# Fitting a nanobody to a Spirosoma SH3 domain-containing protein

How does a binder cover a surface that mixes oily side chains with charges of both signs? Burying hydrophobic groups is generally favorable, but a charged group stripped of water needs a new partner. This is the problem posed by a site made of strands and loops on the target, an SH3 domain-containing protein from Spirosoma.

Target sequence: MTDINLHDAEITGIEHDEASQELILKATHPSGEKYQIVFLTVEWWELCSFGVQNVLFSIAPFDKHSLTKGIIVDQDIPDQYAKMVSEGDYVFFIIKASIGLEGWVLAAEMRIDPV

Starting nanobody sequence: EVQLVESGGGLVQAGDSLRLSCTASGRTYSVFAMAWFRQAPGKEREFVSVIRTSSGRTDYADSVRGRFSISADSAKNTVYLQMNSLKPEDTAVYYCAVGQVFRVDLSYGRAEYDHWGQGTQVTVSS

This is the structural model for those sequences.
Amino acid sequence: MTDINLHDAEITGIEHDEASQELILKATHPSGEKYQIVFLTVEWWELCSFGVQNVLFSIAPFDKHSLTKGIIVDQDIPDQYAKMVSEGDYVFFIIKASIGLEGWVLAAEMRIDPV
Amino acid sequence: EVQLVESGGGLVQAGDSLRLSCTASGRTYSVFAMAWFRQAPGKEREFVSVIRTSSGRTDYADSVRGRFSISADSAKNTVYLQMNSLKPEDTAVYYCAVGQVFRVDLSYGRAEYDHWGQGTQVTVSS
């Protein structure tokens, strides 16, 4: 299982577009290039520790092929959301931080857009 | 943006093998899937094979299953298509494609892919 490699990206903003059901993380690549991490058909999230500096380590996706009971327990995933992953097309995206913003996002898809 | 360069095409005889390569460059951190499609003369571009770069999960069109194998070298941002037991009906231009949307299901349709290579010709003579 391989995490999505976004290490050292700095997160400078969080936006929820309710009309489009998108959660958007505003990001800067280590090279200085700005981009957006977009979660599509977002259902729920729990994000914490957003501060002055937020640096990603990675984003770990868990879908019905990779979500285990061990992960559910370790991440304290509510049963209703674990069921949406195991029985449907939702992905549980764990936001792993080096500094600052961390948590998880439940969404159907993720993409990375230029700004 | 992502740029793709295919190589490895050529003229071979039925029963031969070829290995195609596709190397991605540019904004490769946005790539979640790489695929091969092919287009024979007078036909629409059709799915051949896909690999999800994060997990290594693969799938194949029924017409090539068991003969073709897709693999990836993530360190080189390169995918390969090993084509064994080639048949004249495999004659086509083979296109590499990248998908920039992560989701549960593998993507089989042309519309699911965001960037395409120029293609490499494979010709299988009997």
């Amino acid at each position: 299982m391989t995490d999505i490699n976004l290490h050292d990206a700095e997160i400078t903003g969080i936006e929820h577009d309710e009309a489009s059901q998108e959660l958007i993380l505003k990001a800067t690549h280590p090279s200085g290039e700005k981009y957006q991490i977009v979660f599509l058909t977002v259902e729920w999230w729990e994000l914490c520790s957003f501060g002055v500096q937020n640096v990603l380590f990675s984003i770990a996706p868990f879908d019905k092929h990779s979500l285990t009971k061990g992960i559910i327990v370790d991440q304290d995933i509510p049963d209703q959301y674990a069921k949406m992953v195991s029985e449907g097309d939702y992905v549980f995206f764990i936001i792993k931080a080096s500094i600052g913003l961390e948590g998880w996002v439940l969404a159907a898809e993720m993409r990375i857009d230029p700004v | 943006e992502v740029q793709l360069v295919e190589s490895g095409g050529g003229l071979v005889q039925a029963g031969d093998s070829l290995r195609l390569s596709c190397t991605a460059s540019g904004r490769t951190y946005s790539v979640f899937a790489m695929a091969w499609f092919r287009q024979a003369p007078g036909k629409e571009r059709e799915f051949v094979s896909v690999i999800r770069t994060s997990s290594g999960r693969t799938d194949y069109a029924d017409s090539v299953r068991g003969r073709f194998s897709i693999s990836a070298d993530s360190a080189k941002n390169t995918v390969y298509l090993q084509m064994n037991s080639l048949k004249p009906e495999d004659t086509a231009v083979y296109y590499c494609a990248v998908g920039q949307v992560f989701r549960v299901d593998l993507s089989y349709g042309r519309a699911e892919y965001d960037h395409w290579g120029q293609g490499t010709q494979v010709t299988v003579s009997s």

All structures here are predicted, and every binding outcome is computed from them rather than measured. Residues are numbered sequentially along each chain, not by an antibody scheme. Each trial mutates the working design, meaning the best nanobody so far, whose binding loops are CDR1, CDR2 and CDR3.

## Trial 1

What does valine in place of Phe102 do in CDR3? Predicted binding is reduced. The phenylalanine ring lies against the target's Pro61, Val91, Phe93 and Met110. Valine keeps the backbone hydrogen bond to Met110 but no longer reaches Pro61 or Val91, so it probably underfills this hydrophobic patch.

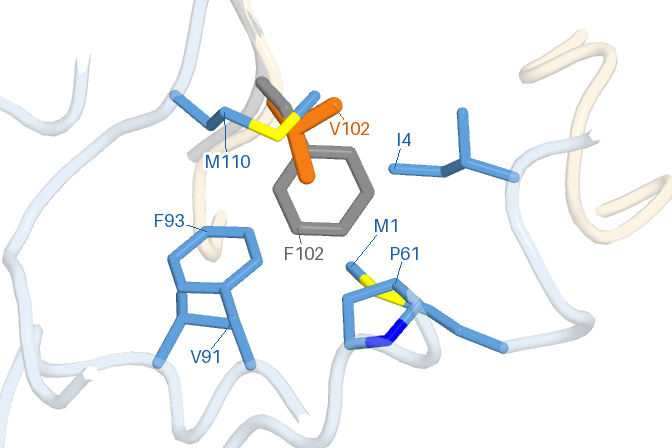
Valine (orange) in place of Phe102 (gray), with target residues in blue, including Pro61, Val91, Phe93 and Met110. In every panel, a dashed line is a polar contact in that particular model; a bond that most other predictions lack is treated as absent in the text.

## Trial 2

How does the design fare with tryptophan in place of Tyr29 and glutamate in place of Arg103? It is a far poorer predicted binder. In CDR1, tryptophan still touches the target's His29, Tyr35 and Ile112 but loses tyrosine's hydrogen bond to Glu33. In CDR3, a salt bridge to target Glu109 gives way to two neighboring negative charges. Either mutation could be responsible.

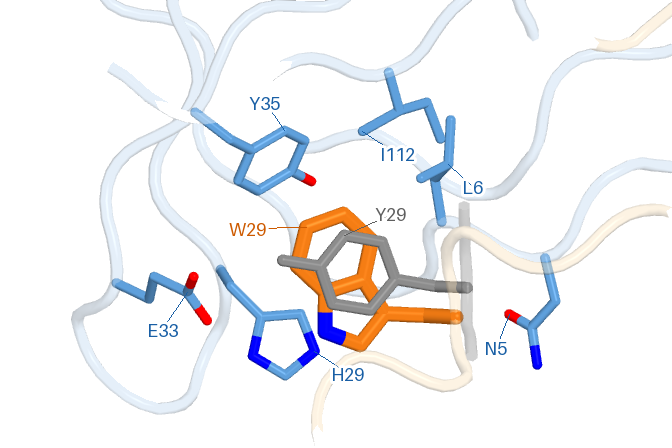
Tryptophan in place of Tyr29, near target His29, Glu33, Tyr35 and Ile112.

## Trial 3

What if valine in place of Phe102 comes with tryptophan in place of Val104? The predicted effect is strongly negative, and no reliable bound arrangement emerges. Val104 sits against the target's Asp63, Lys64 and Asp89. Tryptophan may be too bulky there, compounding the loss of the ring at position 102.

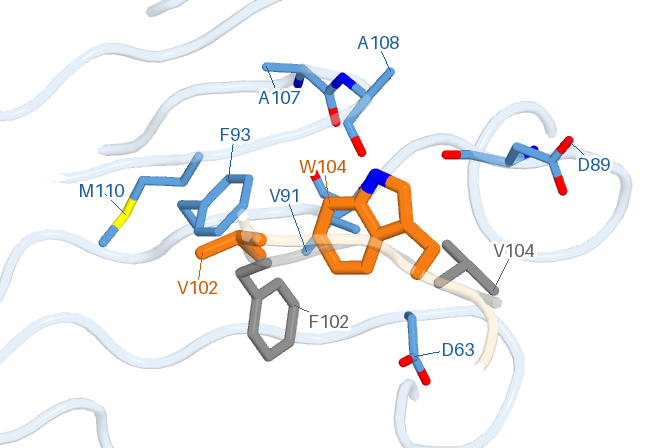
Valine in place of Phe102 and tryptophan in place of Val104, overlaid on the earlier pose near target Asp63, Asp89 and Phe93.

## Trial 4

What follows from tyrosine in place of Phe102 and proline in place of Val104? The modelled interaction gets much stronger, and this becomes the working design. Tyrosine keeps the ring's contacts and adds a hydrogen bond to target Asp63. Proline retains valine's neighbors, reaches target Val91 and makes a backbone hydrogen bond to target His65.

Next door, the binder's Asp105 gains a salt bridge to target Lys64 and a hydrogen bond to His65. Proline restricts backbone motion and may hold the loop in a suitable shape, but the credit cannot be divided between the mutations.

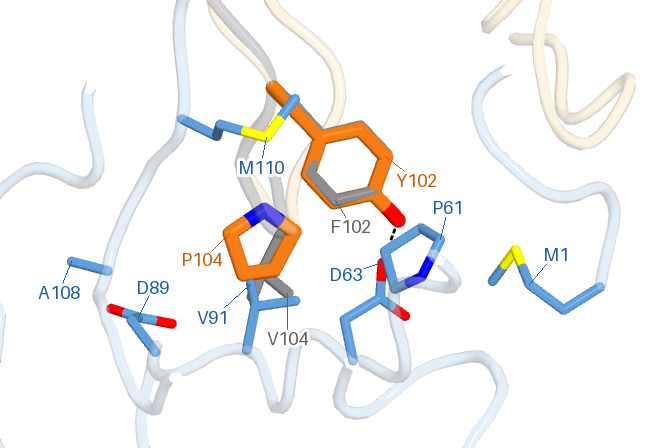
Tyrosine in place of Phe102 and proline in place of Val104, near target Pro61, Asp63, Asp89 and Val91.

## Trial 5

What happens with arginine in place of Asp105? Predicted binding is greatly reduced. Arginine turns an unfavorable approach to target Asp89 into a salt bridge, but it gives up the bonds to target Lys64 and His65 and puts positive charge beside that lysine. The binder's Pro104 also loses its hydrogen bond. The new bridge apparently cannot repay these losses.

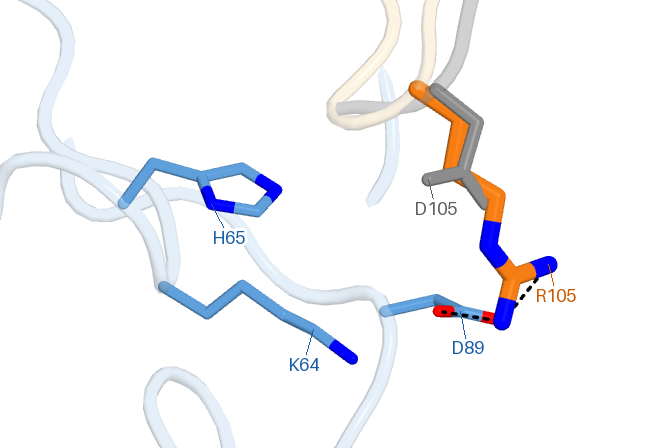
Arginine in place of Asp105, beside target Lys64, His65 and Asp89.

## Trial 6

How do lysine in place of Phe32 and phenylalanine in place of Tyr102 act together? The pair is predicted to be very harmful, leaving the binder's placement uncertain. Phe32 in CDR1 covers the target's Ile4, Met110 and Ile112, an oily surface likely to suit a charge poorly. Phenylalanine at 102 also lacks the hydroxyl for bonding to target Asp63.

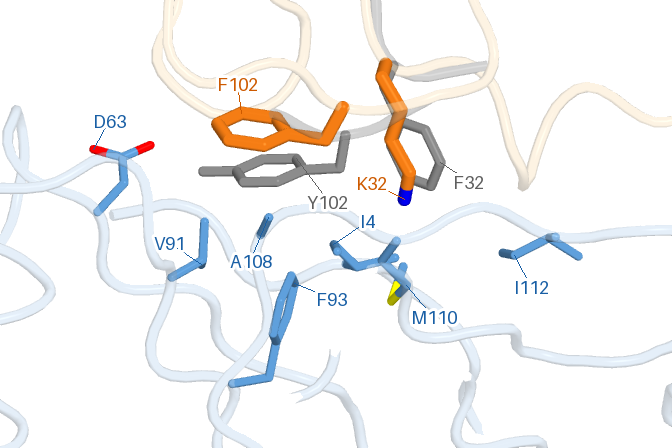
Lysine in place of Phe32 and phenylalanine in place of Tyr102, overlaid on the earlier pose near target Ile4, Asp63, Met110 and Ile112.

## Trial 7

What about valine in place of Phe32? The modelled interaction gets weaker. Valine is hydrophobic, yet it keeps none of the ring's contacts with target Ile4, Met110 and Ile112. This position seems to need reach as well as nonpolar character.

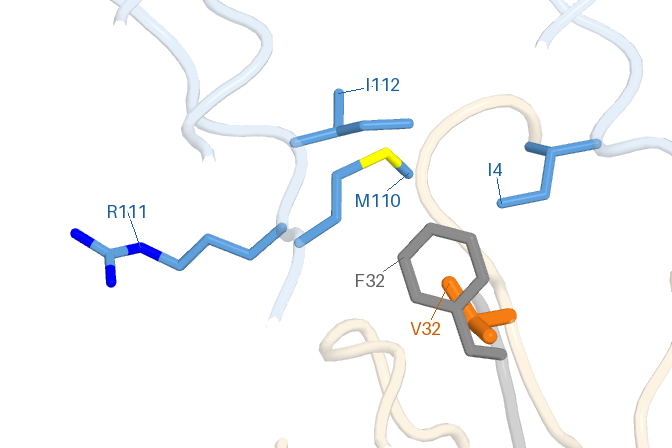
Valine in place of Phe32, with target Ile4, Met110 and Ile112.

## Trial 8

In CDR2, what comes of isoleucine in place of Arg52 and asparagine in place of Arg57? The variant is a much poorer predicted binder, with no dependable model of the complex. In the working design, Arg52 forms a salt bridge with target Asp63 and Arg57 rests on target His65. Shorter, neutral side chains plausibly forfeit both contacts.

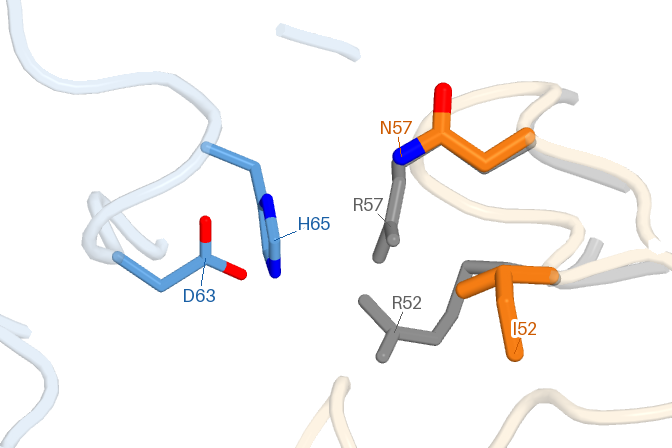
Isoleucine in place of Arg52 and asparagine in place of Arg57, overlaid on the earlier pose near target Asp63 and His65.

## Trial 9

What does asparagine in place of Arg57 do alone? Its predicted effect is strongly negative. The contact with target His65 disappears, the binder shifts, and its Arg52 loses the salt bridge to target Asp63. Arg57 may therefore help seat the wider interface. Because this mutation is so costly alone, trial 8 cannot establish how much Arg52 matters.

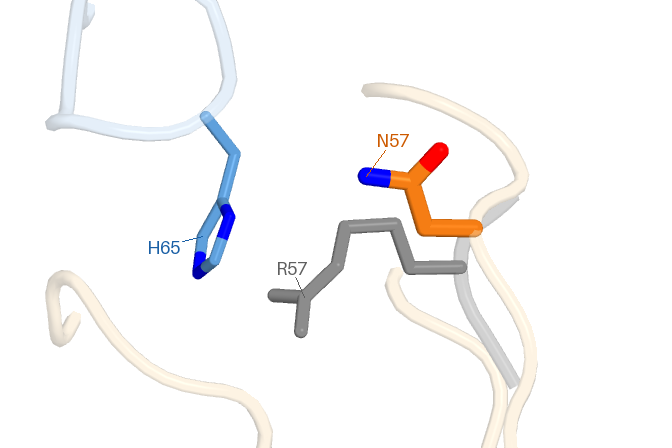
Asparagine in place of Arg57, with target His65.

## Trial 10

What results from tryptophan in place of Arg27 and glutamine in place of Asp105? Predicted binding is sharply reduced, and the binder cannot be placed with confidence. Arg27 in CDR1 pairs with target Glu33 and touches Pro114, while Asp105 pairs with target Lys64. Neutral replacements cannot form these salt bridges, a likely cost, though each mutation's share is unknown.

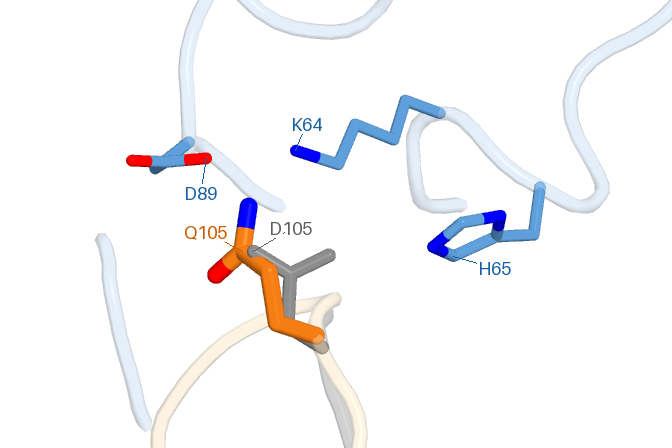
Glutamine in place of Asp105, overlaid on the earlier pose near target Lys64, His65 and Asp89.

## Trial 11

How does lysine in place of Arg103 compare? It is predicted to be harmless but offers no clear gain, so the working design keeps arginine. Lysine still lies against target Glu109, without the salt bridge, and the binder's Arg57 gains a hydrogen bond to target His65. The bridge seems dispensable when a long, positive side chain remains.

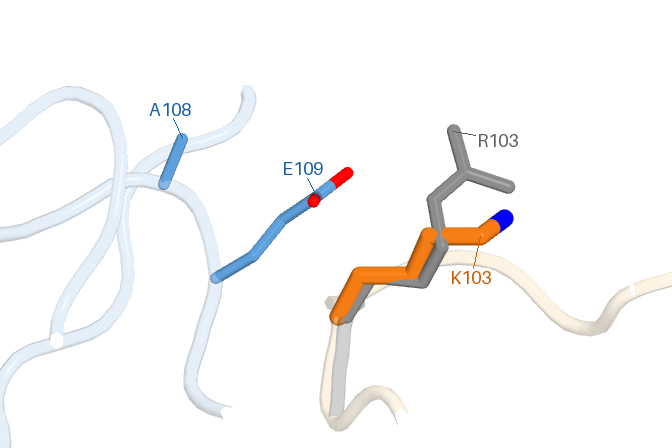
Lysine in place of Arg103, beside target Ala108 and Glu109.

## Trial 12

What is the effect of arginine in place of Met34 in CDR1? The predicted effect is negative. Neither side chain touches the target consistently, so the contacts do not explain this result.

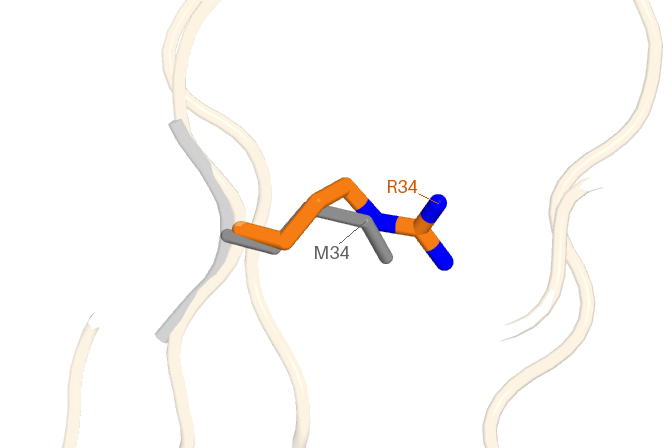
Arginine in place of Met34, with no target residue close enough to draw.

## Trial 13

How does the design respond to histidine in place of Tyr102? The modelled interaction gets far weaker, and no trustworthy binding position is found. Histidine is aromatic but smaller and more polar. It probably cannot match tyrosine in covering target Pro61, Val91 and Phe93 while reaching Asp63.

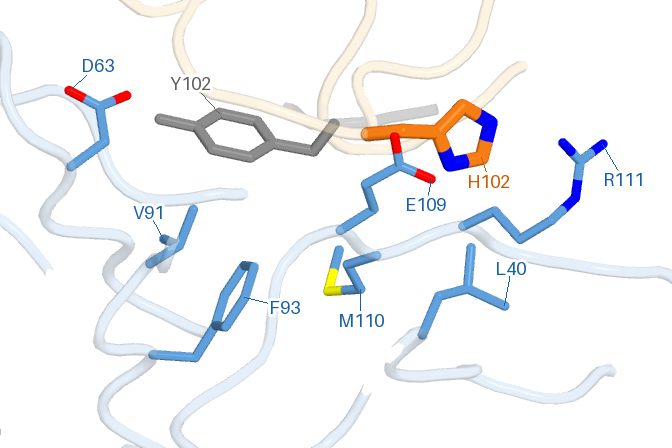
Histidine in place of Tyr102, overlaid on the earlier pose near target Asp63, Val91, Phe93 and Met110.

## Trial 14

What does asparagine in place of Ser54 do in CDR2? Predicted binding is improved, and the mutation joins the working design. Serine bonds to target Thr2 through its own backbone, whereas asparagine hydrogen-bonds to the backbone of Thr2. The longer amide side chain may suit this end of the target better.

Elsewhere, the binder's Arg57 gains a hydrogen bond to target His65, and Tyr102 stops packing against target Met110. Both changes also appear in trial 7, so they are unlikely to explain the gain alone.

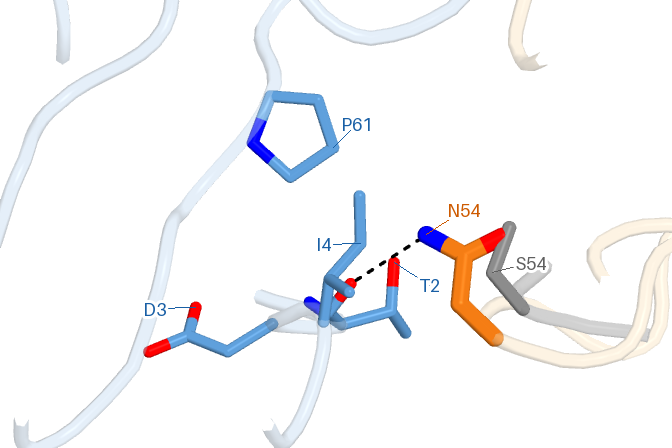
Asparagine in place of Ser54, near target Thr2, Asp3 and Ile4.

## Trial 15

What happens with lysine in place of Tyr102? It is predicted to be very harmful, and the model settles on no convincing complex. The ring that covers target Pro61, Val91 and Phe93 is gone. Lysine could in principle pair with target Asp63, but a flexible, charged chain probably fits the surrounding hydrophobic patch badly.

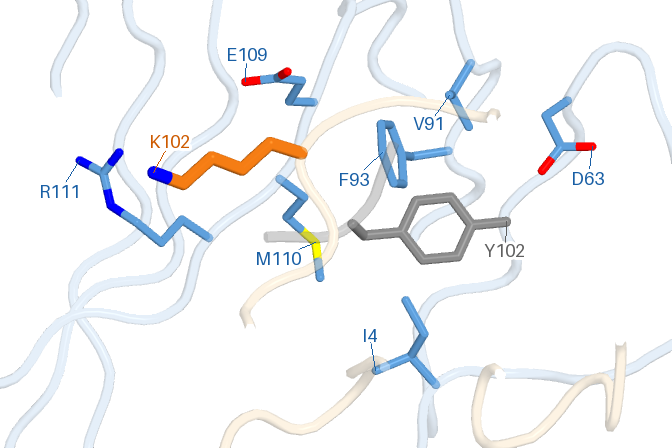
Lysine in place of Tyr102, overlaid on the earlier pose near target Asp63, Val91 and Phe93.

## Trial 16

How does CDR3 fare with arginine in place of Asp105 and threonine in place of Tyr108? The result is a poorer predicted binder. Aspartate's bonds to target Lys64 and His65 vanish, and arginine finds no lasting partner. Binder position 108 has no stable target contact before or after, so trial 5 makes the arginine the likelier cause.

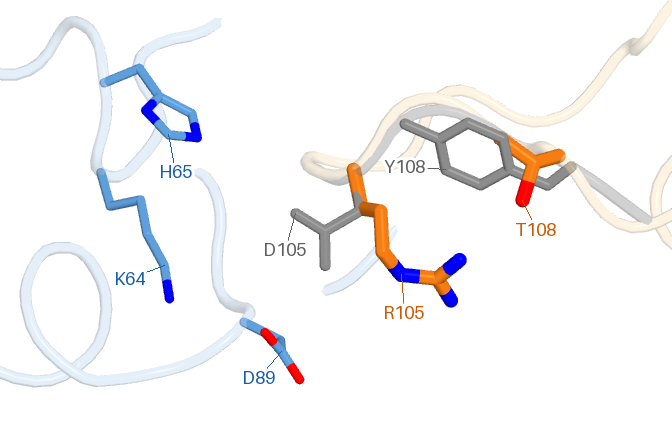
Arginine in place of Asp105 and threonine in place of Tyr108, with target Lys64, His65 and Asp89.

## Trial 17

What if arginine in place of Asp105 is paired with lysine in place of Ala111? Predicted binding is greatly reduced. The binder adopts a different pose, with Arg105 against target Trp44 instead of Lys64 and His65. Its residue 111, also in CDR3, has no regular target contact in either form. Losing aspartate's bonds may unseat the loop, although the lysine could contribute.

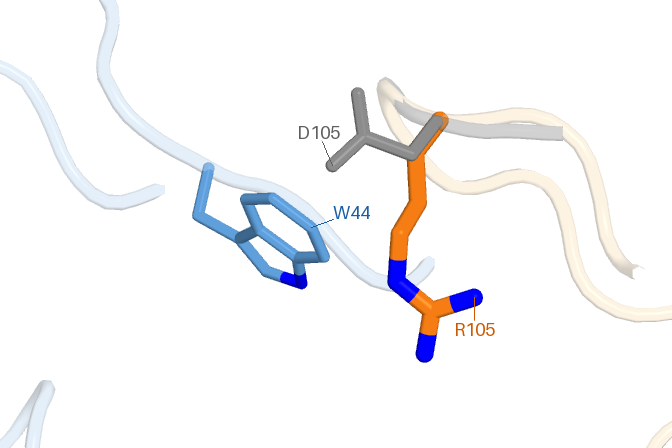
Arginine in place of Asp105 near target Trp44, with the old binder overlaid on the new pose.

## Trial 18

What comes of arginine in place of Tyr29? The modelled interaction gets much weaker. Tyrosine nestles among target His29, Tyr35 and Ile112 and hydrogen-bonds to Glu33, whereas arginine only grazes target Phe50 and Val52. The binder's Ser30 also leaves target Ile112, and Asp105 loses its bond to target His65. A positive charge seems no substitute for the ring, even with a glutamate available.

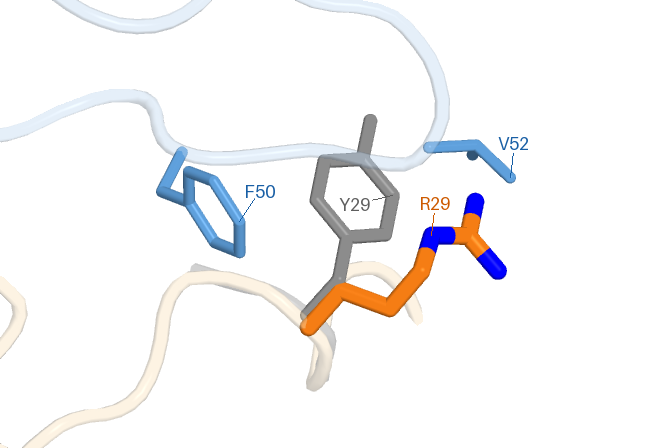
Arginine in place of Tyr29 near target Phe50 and Val52, with the old binder overlaid on the new pose.

## What the target asks of a binder

The best design comes from trial 14 and is a far better predicted binder than the start. It carries asparagine in place of Ser54, tyrosine in place of Phe102 and proline in place of Val104.

Final nanobody sequence: EVQLVESGGGLVQAGDSLRLSCTASGRTYSVFAMAWFRQAPGKEREFVSVIRTNSGRTDYADSVRGRFSISADSAKNTVYLQMNSLKPEDTAVYYCAVGQVYRPDLSYGRAEYDHWGQGTQVTVSS

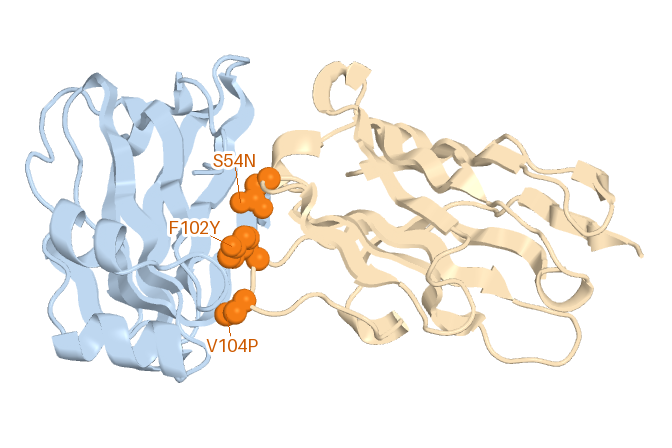
The whole final complex, with the target pale blue, the binder pale orange and the side chains that differ from the start as orange spheres.

The predictions favor aromatic rings over the target's hydrophobic strand residues: tyrosine at binder position 29, phenylalanine at 32 and tyrosine at 102, the last together with proline at 104. Each tyrosine answers the site's mixed chemistry by covering nonpolar surface while hydrogen-bonding to a nearby acid.

Around these rings, the models prefer aspartate at 105 for target Lys64 and His65, arginine at 57 for target His65, and asparagine at 54 for the backbone of target Thr2. Either arginine or lysine serves at 103, facing target Glu109. The binder's Arg27 and Arg52 supply salt bridges, though neither is tested alone.

The predictions disfavor small or charged replacements for the rings, charge reversal at 105 and a shorter side chain such as asparagine at 57. They also disfavor arginine at 34, even though that position makes no lasting contact with the target.